Researcher: The surface in question is a mostly helical patch, with a little adjoining loop, on a DUF86 domain-containing protein from Selenomonadaceae. The binder is a nanobody, numbered sequentially rather than by an antibody scheme.

Target: MNDRDRQIAKHILRHCAELMNTVERFRTSKEIFKHDHVFYNACCMSLFQIGELSKRISEEFKSIHADLPWSEMRGMRNLFAHEYESVDKELLWETIISDIPALYRQLHKIYSL

Starting binder: QWQLVESGGGLVQAGGSLRLSCTASGRISVRYVTGWYRQTAGNEREWVAFITFLGFISYADSVKGRFTISRDNAKNTVYLQMNSLKPEDTAVYYCARMRGNDPSVEGVDYWGQGTPVTVSS

Modeller: All structures and outcomes here are computed predictions, untested by experiment. The starting binder has no reliable placement on the target.

Researcher: Is serine in place of the binder's Arg99, in CDR3, tolerated without loss of affinity?

Modeller: Yes, predicted affinity is about unchanged. Removing the long, positive side chain leaves the placement uncertain, and the start remains the running best.

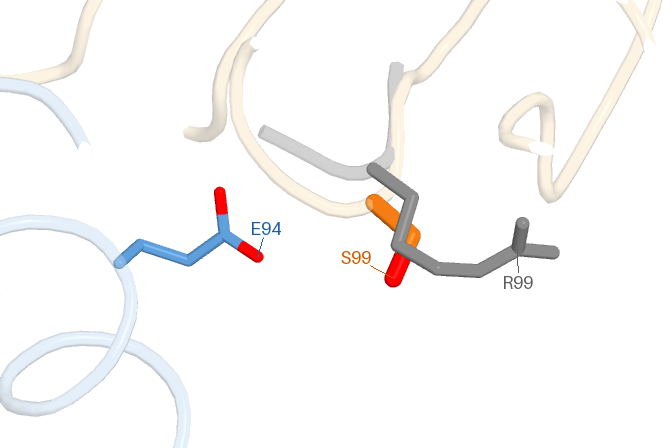
Serine in place of Arg99 with target Glu94, the old side chain gray, the new orange and the target blue. These views use one predicted model apiece and draw its polar contacts as dashes; the discussion ignores those that don't recur across predictions.

Researcher: What would you expect tyrosine in place of Leu54, in CDR2, to do to binding?

Modeller: Probably weaken it. Neither version docks convincingly, so contacts cannot explain why the larger ring fares worse. Leucine stays.

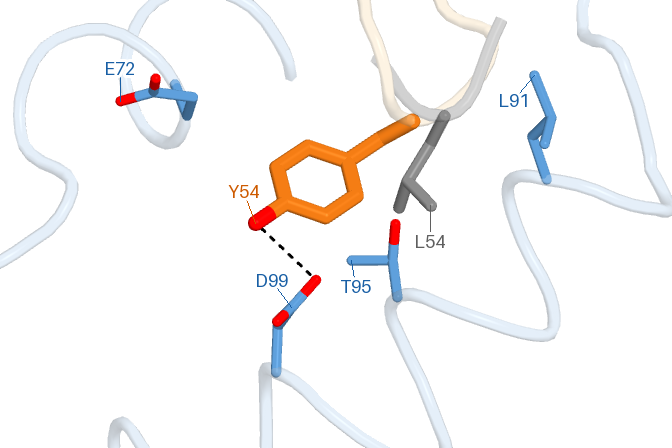
Tyrosine in place of Leu54, the old binder laid onto the new pose, with target Glu72, Leu91, Thr95 and Asp99.

Researcher: Tell me plainly whether proline in place of Thr52, in CDR2, helps or harms.

Modeller: It harms predicted binding and is dropped. Proline removes a hydroxyl and constrains the backbone, but without a settled pose the cause is unclear.

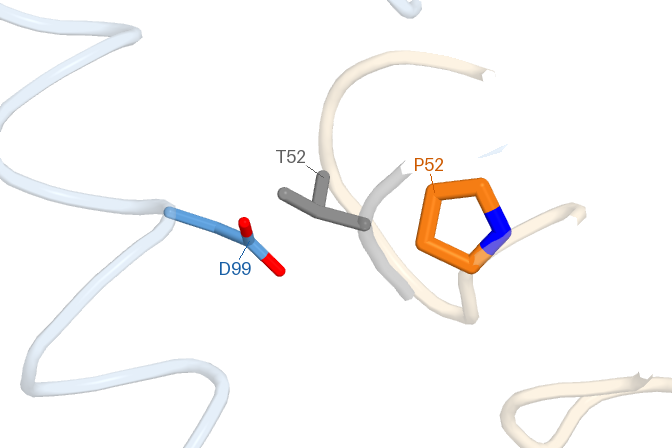
Proline in place of Thr52, with target Asp99.

Researcher: Does tyrosine in place of Phe53, in CDR2, improve recognition of the target?

Modeller: Yes, modelled recognition improves. The binder now takes a definite position, with Tyr53 against the target's Leu79 and Leu91. An aromatic ring suits those leucines, though the contacts do not explain the added hydroxyl's benefit. This becomes the running best.

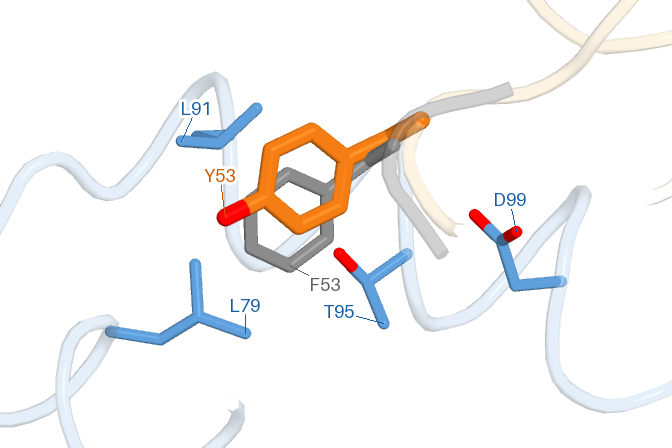
Tyrosine in place of Phe53, with target Leu79, Leu91, Thr95 and Asp99.

Researcher: Can threonine in place of Ile57, in CDR2, be regarded as beneficial?

Modeller: Yes, it is predicted to be, and it carries forward. Neither residue touches the target steadily, but binder Thr52 now meets target Ser98, binder Leu54 meets target Pro69, and the Tyr53 backbone hydrogen-bonds to target Asp99. The smaller, polar residue may help the loop settle.

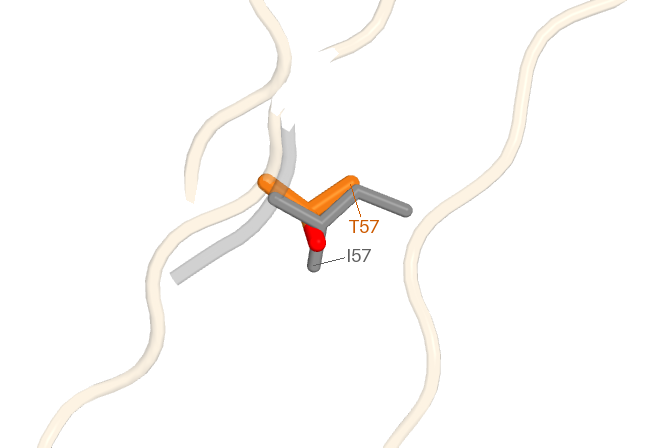
Threonine in place of Ile57, with no target residue near enough to draw.

Researcher: Are aspartate in place of Tyr53 and glycine in place of Arg99 tolerated together?

Modeller: No, much predicted affinity is lost, along with any reliable pose. Tyr53 lies against two target leucines, which probably suit a carboxylate poorly, while Arg99 only grazes target Glu94. Glycine could also loosen CDR3, so the blame cannot be assigned. Both changes are dropped.

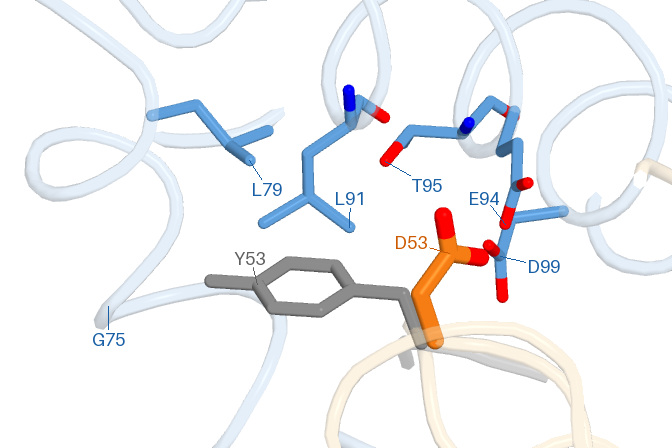
Aspartate in place of Tyr53, laid onto the earlier pose, with target Leu79, Leu91 and Asp99.

Researcher: What should histidine in place of Tyr32, in CDR1, and glutamate in place of Ser58, in CDR2, do to binding?

Modeller: Probably strengthen it. Tyr32 hydrogen-bonds to target Asp88 and rests on Glu90, Leu91 and Glu94; histidine concentrates on Glu94, packing and hydrogen-bonding there. Ser58 has no steady partner, whereas glutamate forms a salt bridge with target Arg105 and a hydrogen bond to Gln106.

Nearby, binder Leu54 trades target Pro69 for Thr95, binder Phe56 reaches target Met73, and the Thr57 backbone bonds to target Gln106. Both changes join the running best, their separate contributions unknown.

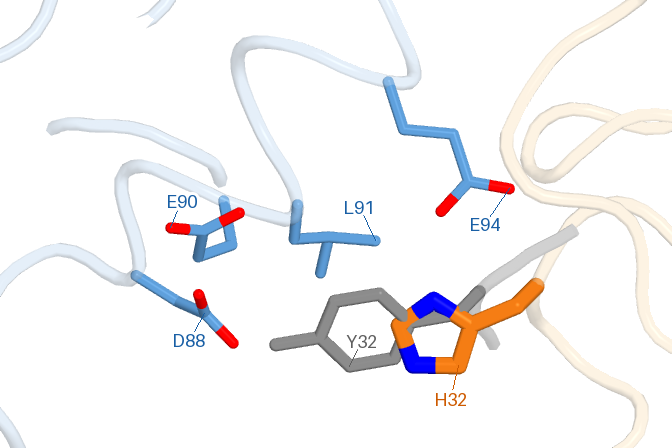
Histidine in place of Tyr32, with target Asp88, Glu90, Leu91 and Glu94.

Researcher: Does arginine in place of Leu54 help or harm?

Modeller: It greatly harms predicted binding. Leucine fits against the target's Glu72, Met76, Thr95 and Asp99, its backbone bonding to Asp99; with arginine, the docking becomes uncertain. Despite the nearby acids, this spot seems to prefer a compact hydrophobic group. Leucine stays.

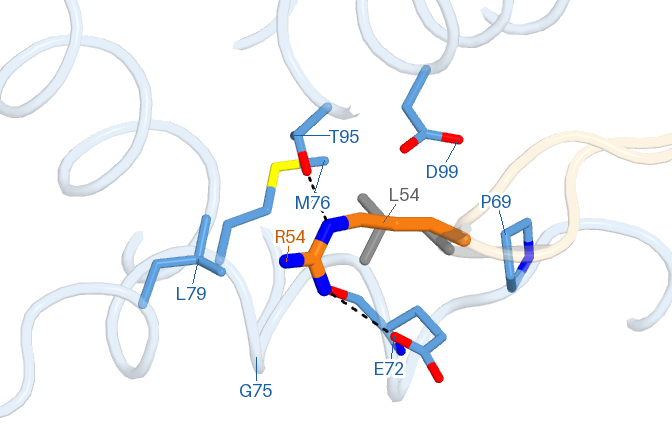
Arginine in place of Leu54, with target Glu72, Met76, Thr95 and Asp99.

Researcher: Does tyrosine in place of Met98, in CDR3, confer better recognition?

Modeller: No, computed recognition is far worse, so methionine stays. It only brushes target Glu94, which hardly explains why the candidate loses its defined pose. Perhaps the ring disturbs the binder's own loop.

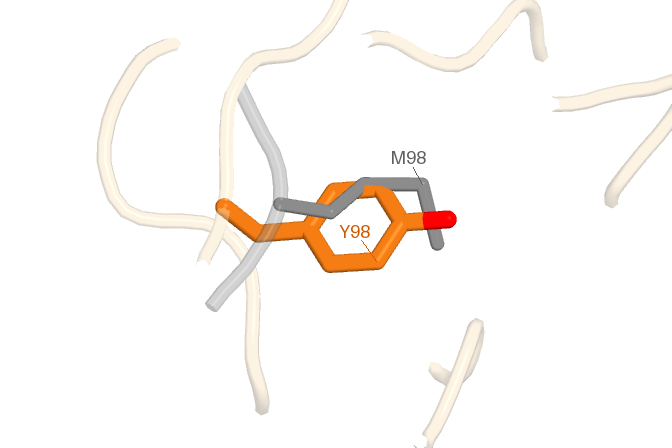
Tyrosine in place of Met98, laid onto the earlier pose, with no target residue near enough to draw.

Researcher: Is tyrosine in place of Phe56, in CDR2, beneficial for engaging the target?

Modeller: No, it is predicted to be detrimental. Phenylalanine nestles among the target's Leu68, Pro69, Met73, Asp99, Ala102 and Leu103. Tyrosine keeps only Ala102, probably because its hydroxyl suits this largely nonpolar pocket poorly. Binder Thr57 and Glu58 lose their bonds to target Gln106, and the salt bridge goes too. Although binder His32 gains contacts with target Asp88, Glu90 and Leu91, the running best stands.

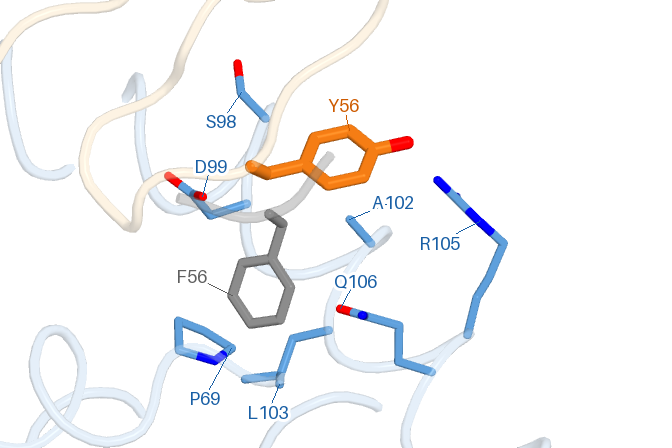
Tyrosine in place of Phe56, with target Pro69, Ala102, Leu103, Arg105 and Gln106.

Researcher: Is asparagine in place of Thr52, together with tyrosine in place of Phe56, tolerated?

Modeller: No, expected affinity falls sharply, and no dependable pose remains. Besides altering the pocket-filling ring, this removes a threonine that touches target Ser98 and Asp99 and hydrogen-bonds to the latter. Tyrosine alone costs less, suggesting that asparagine adds harm. Neither is kept.

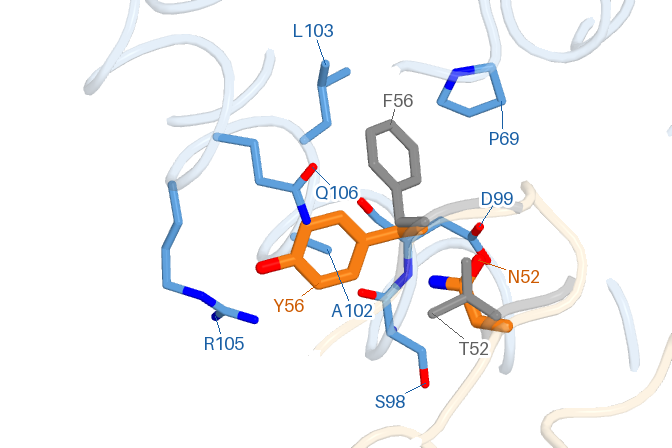
Asparagine in place of Thr52 and tyrosine in place of Phe56, laid onto the earlier pose, with target Pro69, Ser98, Asp99 and Leu103.

Researcher: What would methionine in place of Gly55, in CDR2, do to binding strength, if anything?

Modeller: Probably nothing. Glycine skims target Pro69 and Asp99. Methionine leans on target Glu72, but binder Glu58 loses its hydrogen bond to target Gln106, perhaps cancelling the gain. Glycine stays.

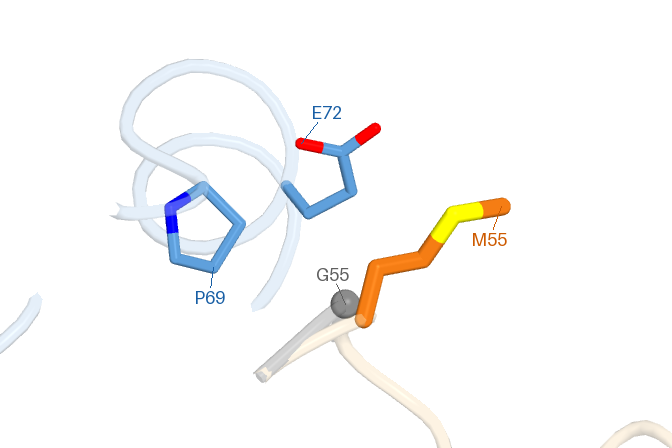
Methionine in place of Gly55, with target Pro69 and Glu72.

Researcher: Plainly, do asparagine in place of Leu54 and isoleucine in place of Gly55 help or harm?

Modeller: They severely harm modelled binding, leaving no clear placement. Asparagine may sacrifice leucine's fit against target Met76, and branched isoleucine may strain the loop where glycine allows flexibility. Either could be responsible, and both are discarded.

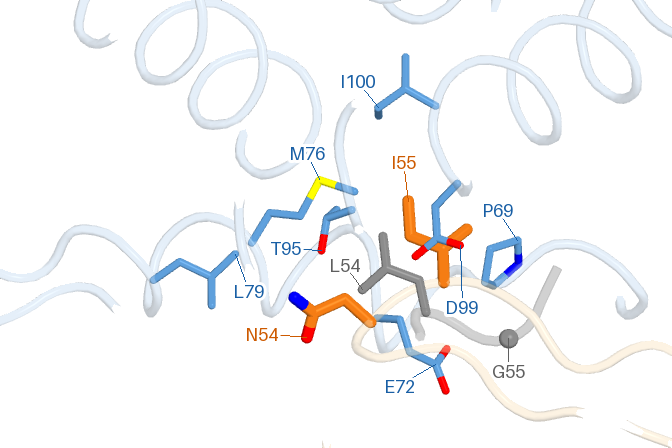
Asparagine in place of Leu54 and isoleucine in place of Gly55, with target Pro69, Glu72, Met76 and Asp99.

Researcher: Does isoleucine in place of Glu58 improve recognition?

Modeller: No, predicted recognition worsens greatly, and the pose becomes unreliable. Isoleucine can neither pair with target Arg105 nor hydrogen-bond through its side chain to target Gln106, suggesting that these polar links matter. Glutamate stays.

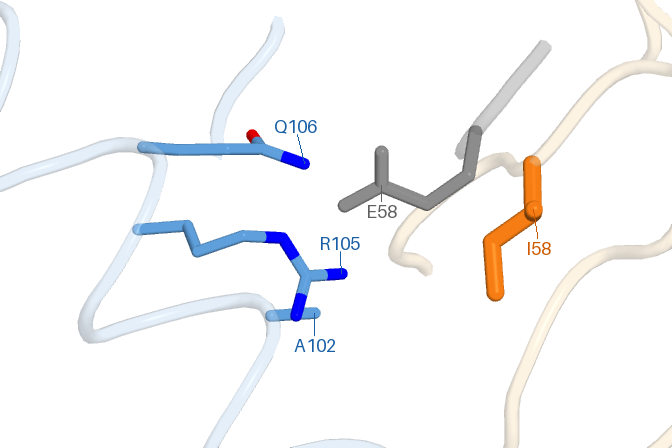
Isoleucine in place of Glu58, with target Ala102, Arg105 and Gln106.

Researcher: Can isoleucine in place of Asn101, in CDR3, be considered beneficial?

Modeller: Yes, it benefits predicted binding and enters the running best. Asparagine hydrogen-bonds to the backbone of target Ile97, and touches target Ser98, bonding to it through its own backbone. Isoleucine instead lies across the target's Ser98, Pro101 and Ala102. Covering that fairly nonpolar patch apparently outweighs the lost bonds and binder Leu54's lost contact with target Thr95.

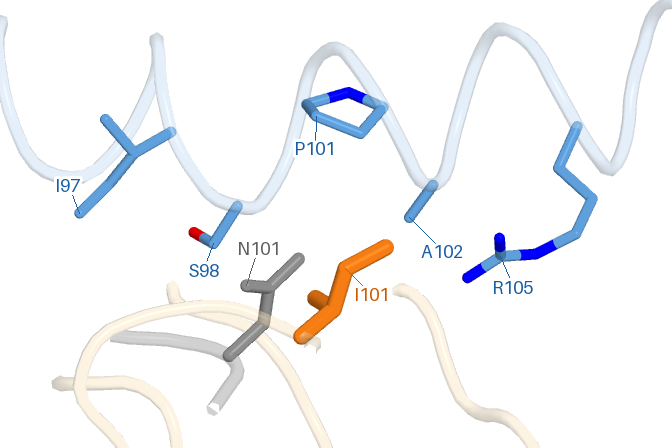
Isoleucine in place of Asn101, with target Ile97, Ser98, Pro101 and Ala102.

Researcher: Is lysine in place of Thr52 tolerated without loss of affinity?

Modeller: No, computed affinity drops steeply. Lysine hydrogen-bonds to target Ser98, giving up threonine's packing there and its bond to target Asp99, and the binder shifts. Its His32 moves from target Glu94 toward Leu91, its Phe56 trades target Met73 for Gln106, and its Thr57 loses the backbone bond. Lysine is probably too long for this space, and threonine stays.

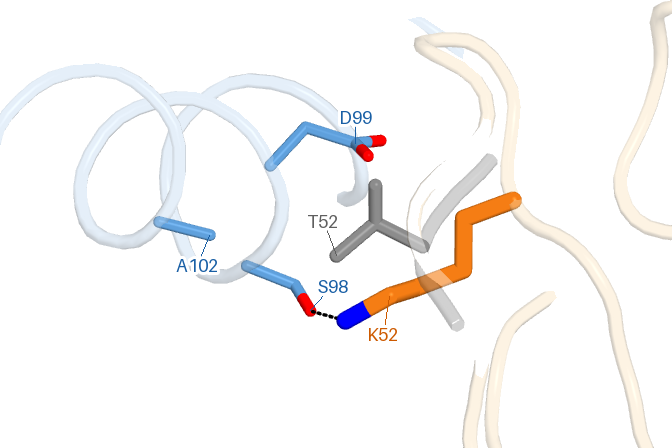
Lysine in place of Thr52, with target Ser98, Asp99 and Ala102.

Researcher: Which candidate is best overall?

Modeller: The one carrying His32, Tyr53, Thr57, Glu58 and Ile101. It is predicted to bind far better than the start, with a confidently modelled interface.

Final binder: QWQLVESGGGLVQAGGSLRLSCTASGRISVRHVTGWYRQTAGNEREWVAFITYLGFTEYADSVKGRFTISRDNAKNTVYLQMNSLKPEDTAVYYCARMRGIDPSVEGVDYWGQGTPVTVSS

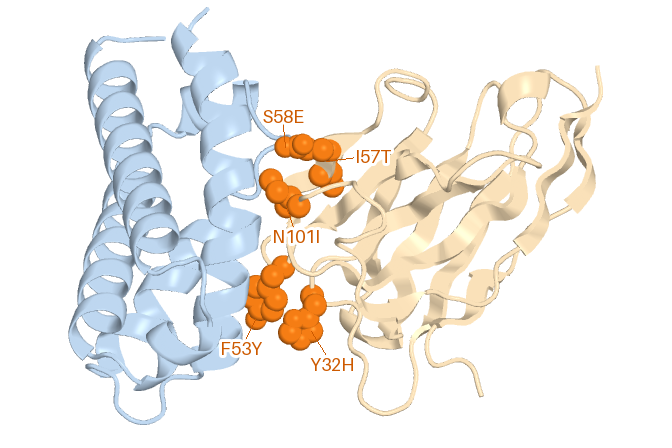
The final complex, target pale blue and binder pale orange, with side chains that differ from the start as orange spheres.

Researcher: What does this target want from a binder?

Modeller: The predictions favor an interface carried by CDR2. Its hydrophobic centre has Tyr53 on target Leu91, Leu54 against target Met76, and an unsubstituted Phe56 ring in the pocket by target Met73 and Leu103. Polar links hold it in position: a small Thr52 bonds to target Asp99, and an acidic Glu58 engages target Arg105 and Gln106. Threonine is favored at binder position 57, though its contact is through the backbone. From the other loops, hydrophobic Ile101 covers target Pro101 and Ala102, and His32 bonds to target Glu94, although its own benefit is never isolated.

The predictions disfavor, on the binder, proline or lysine at 52, tyrosine or arginine at 54, an added hydroxyl at 56, isoleucine at 58 and tyrosine at 98.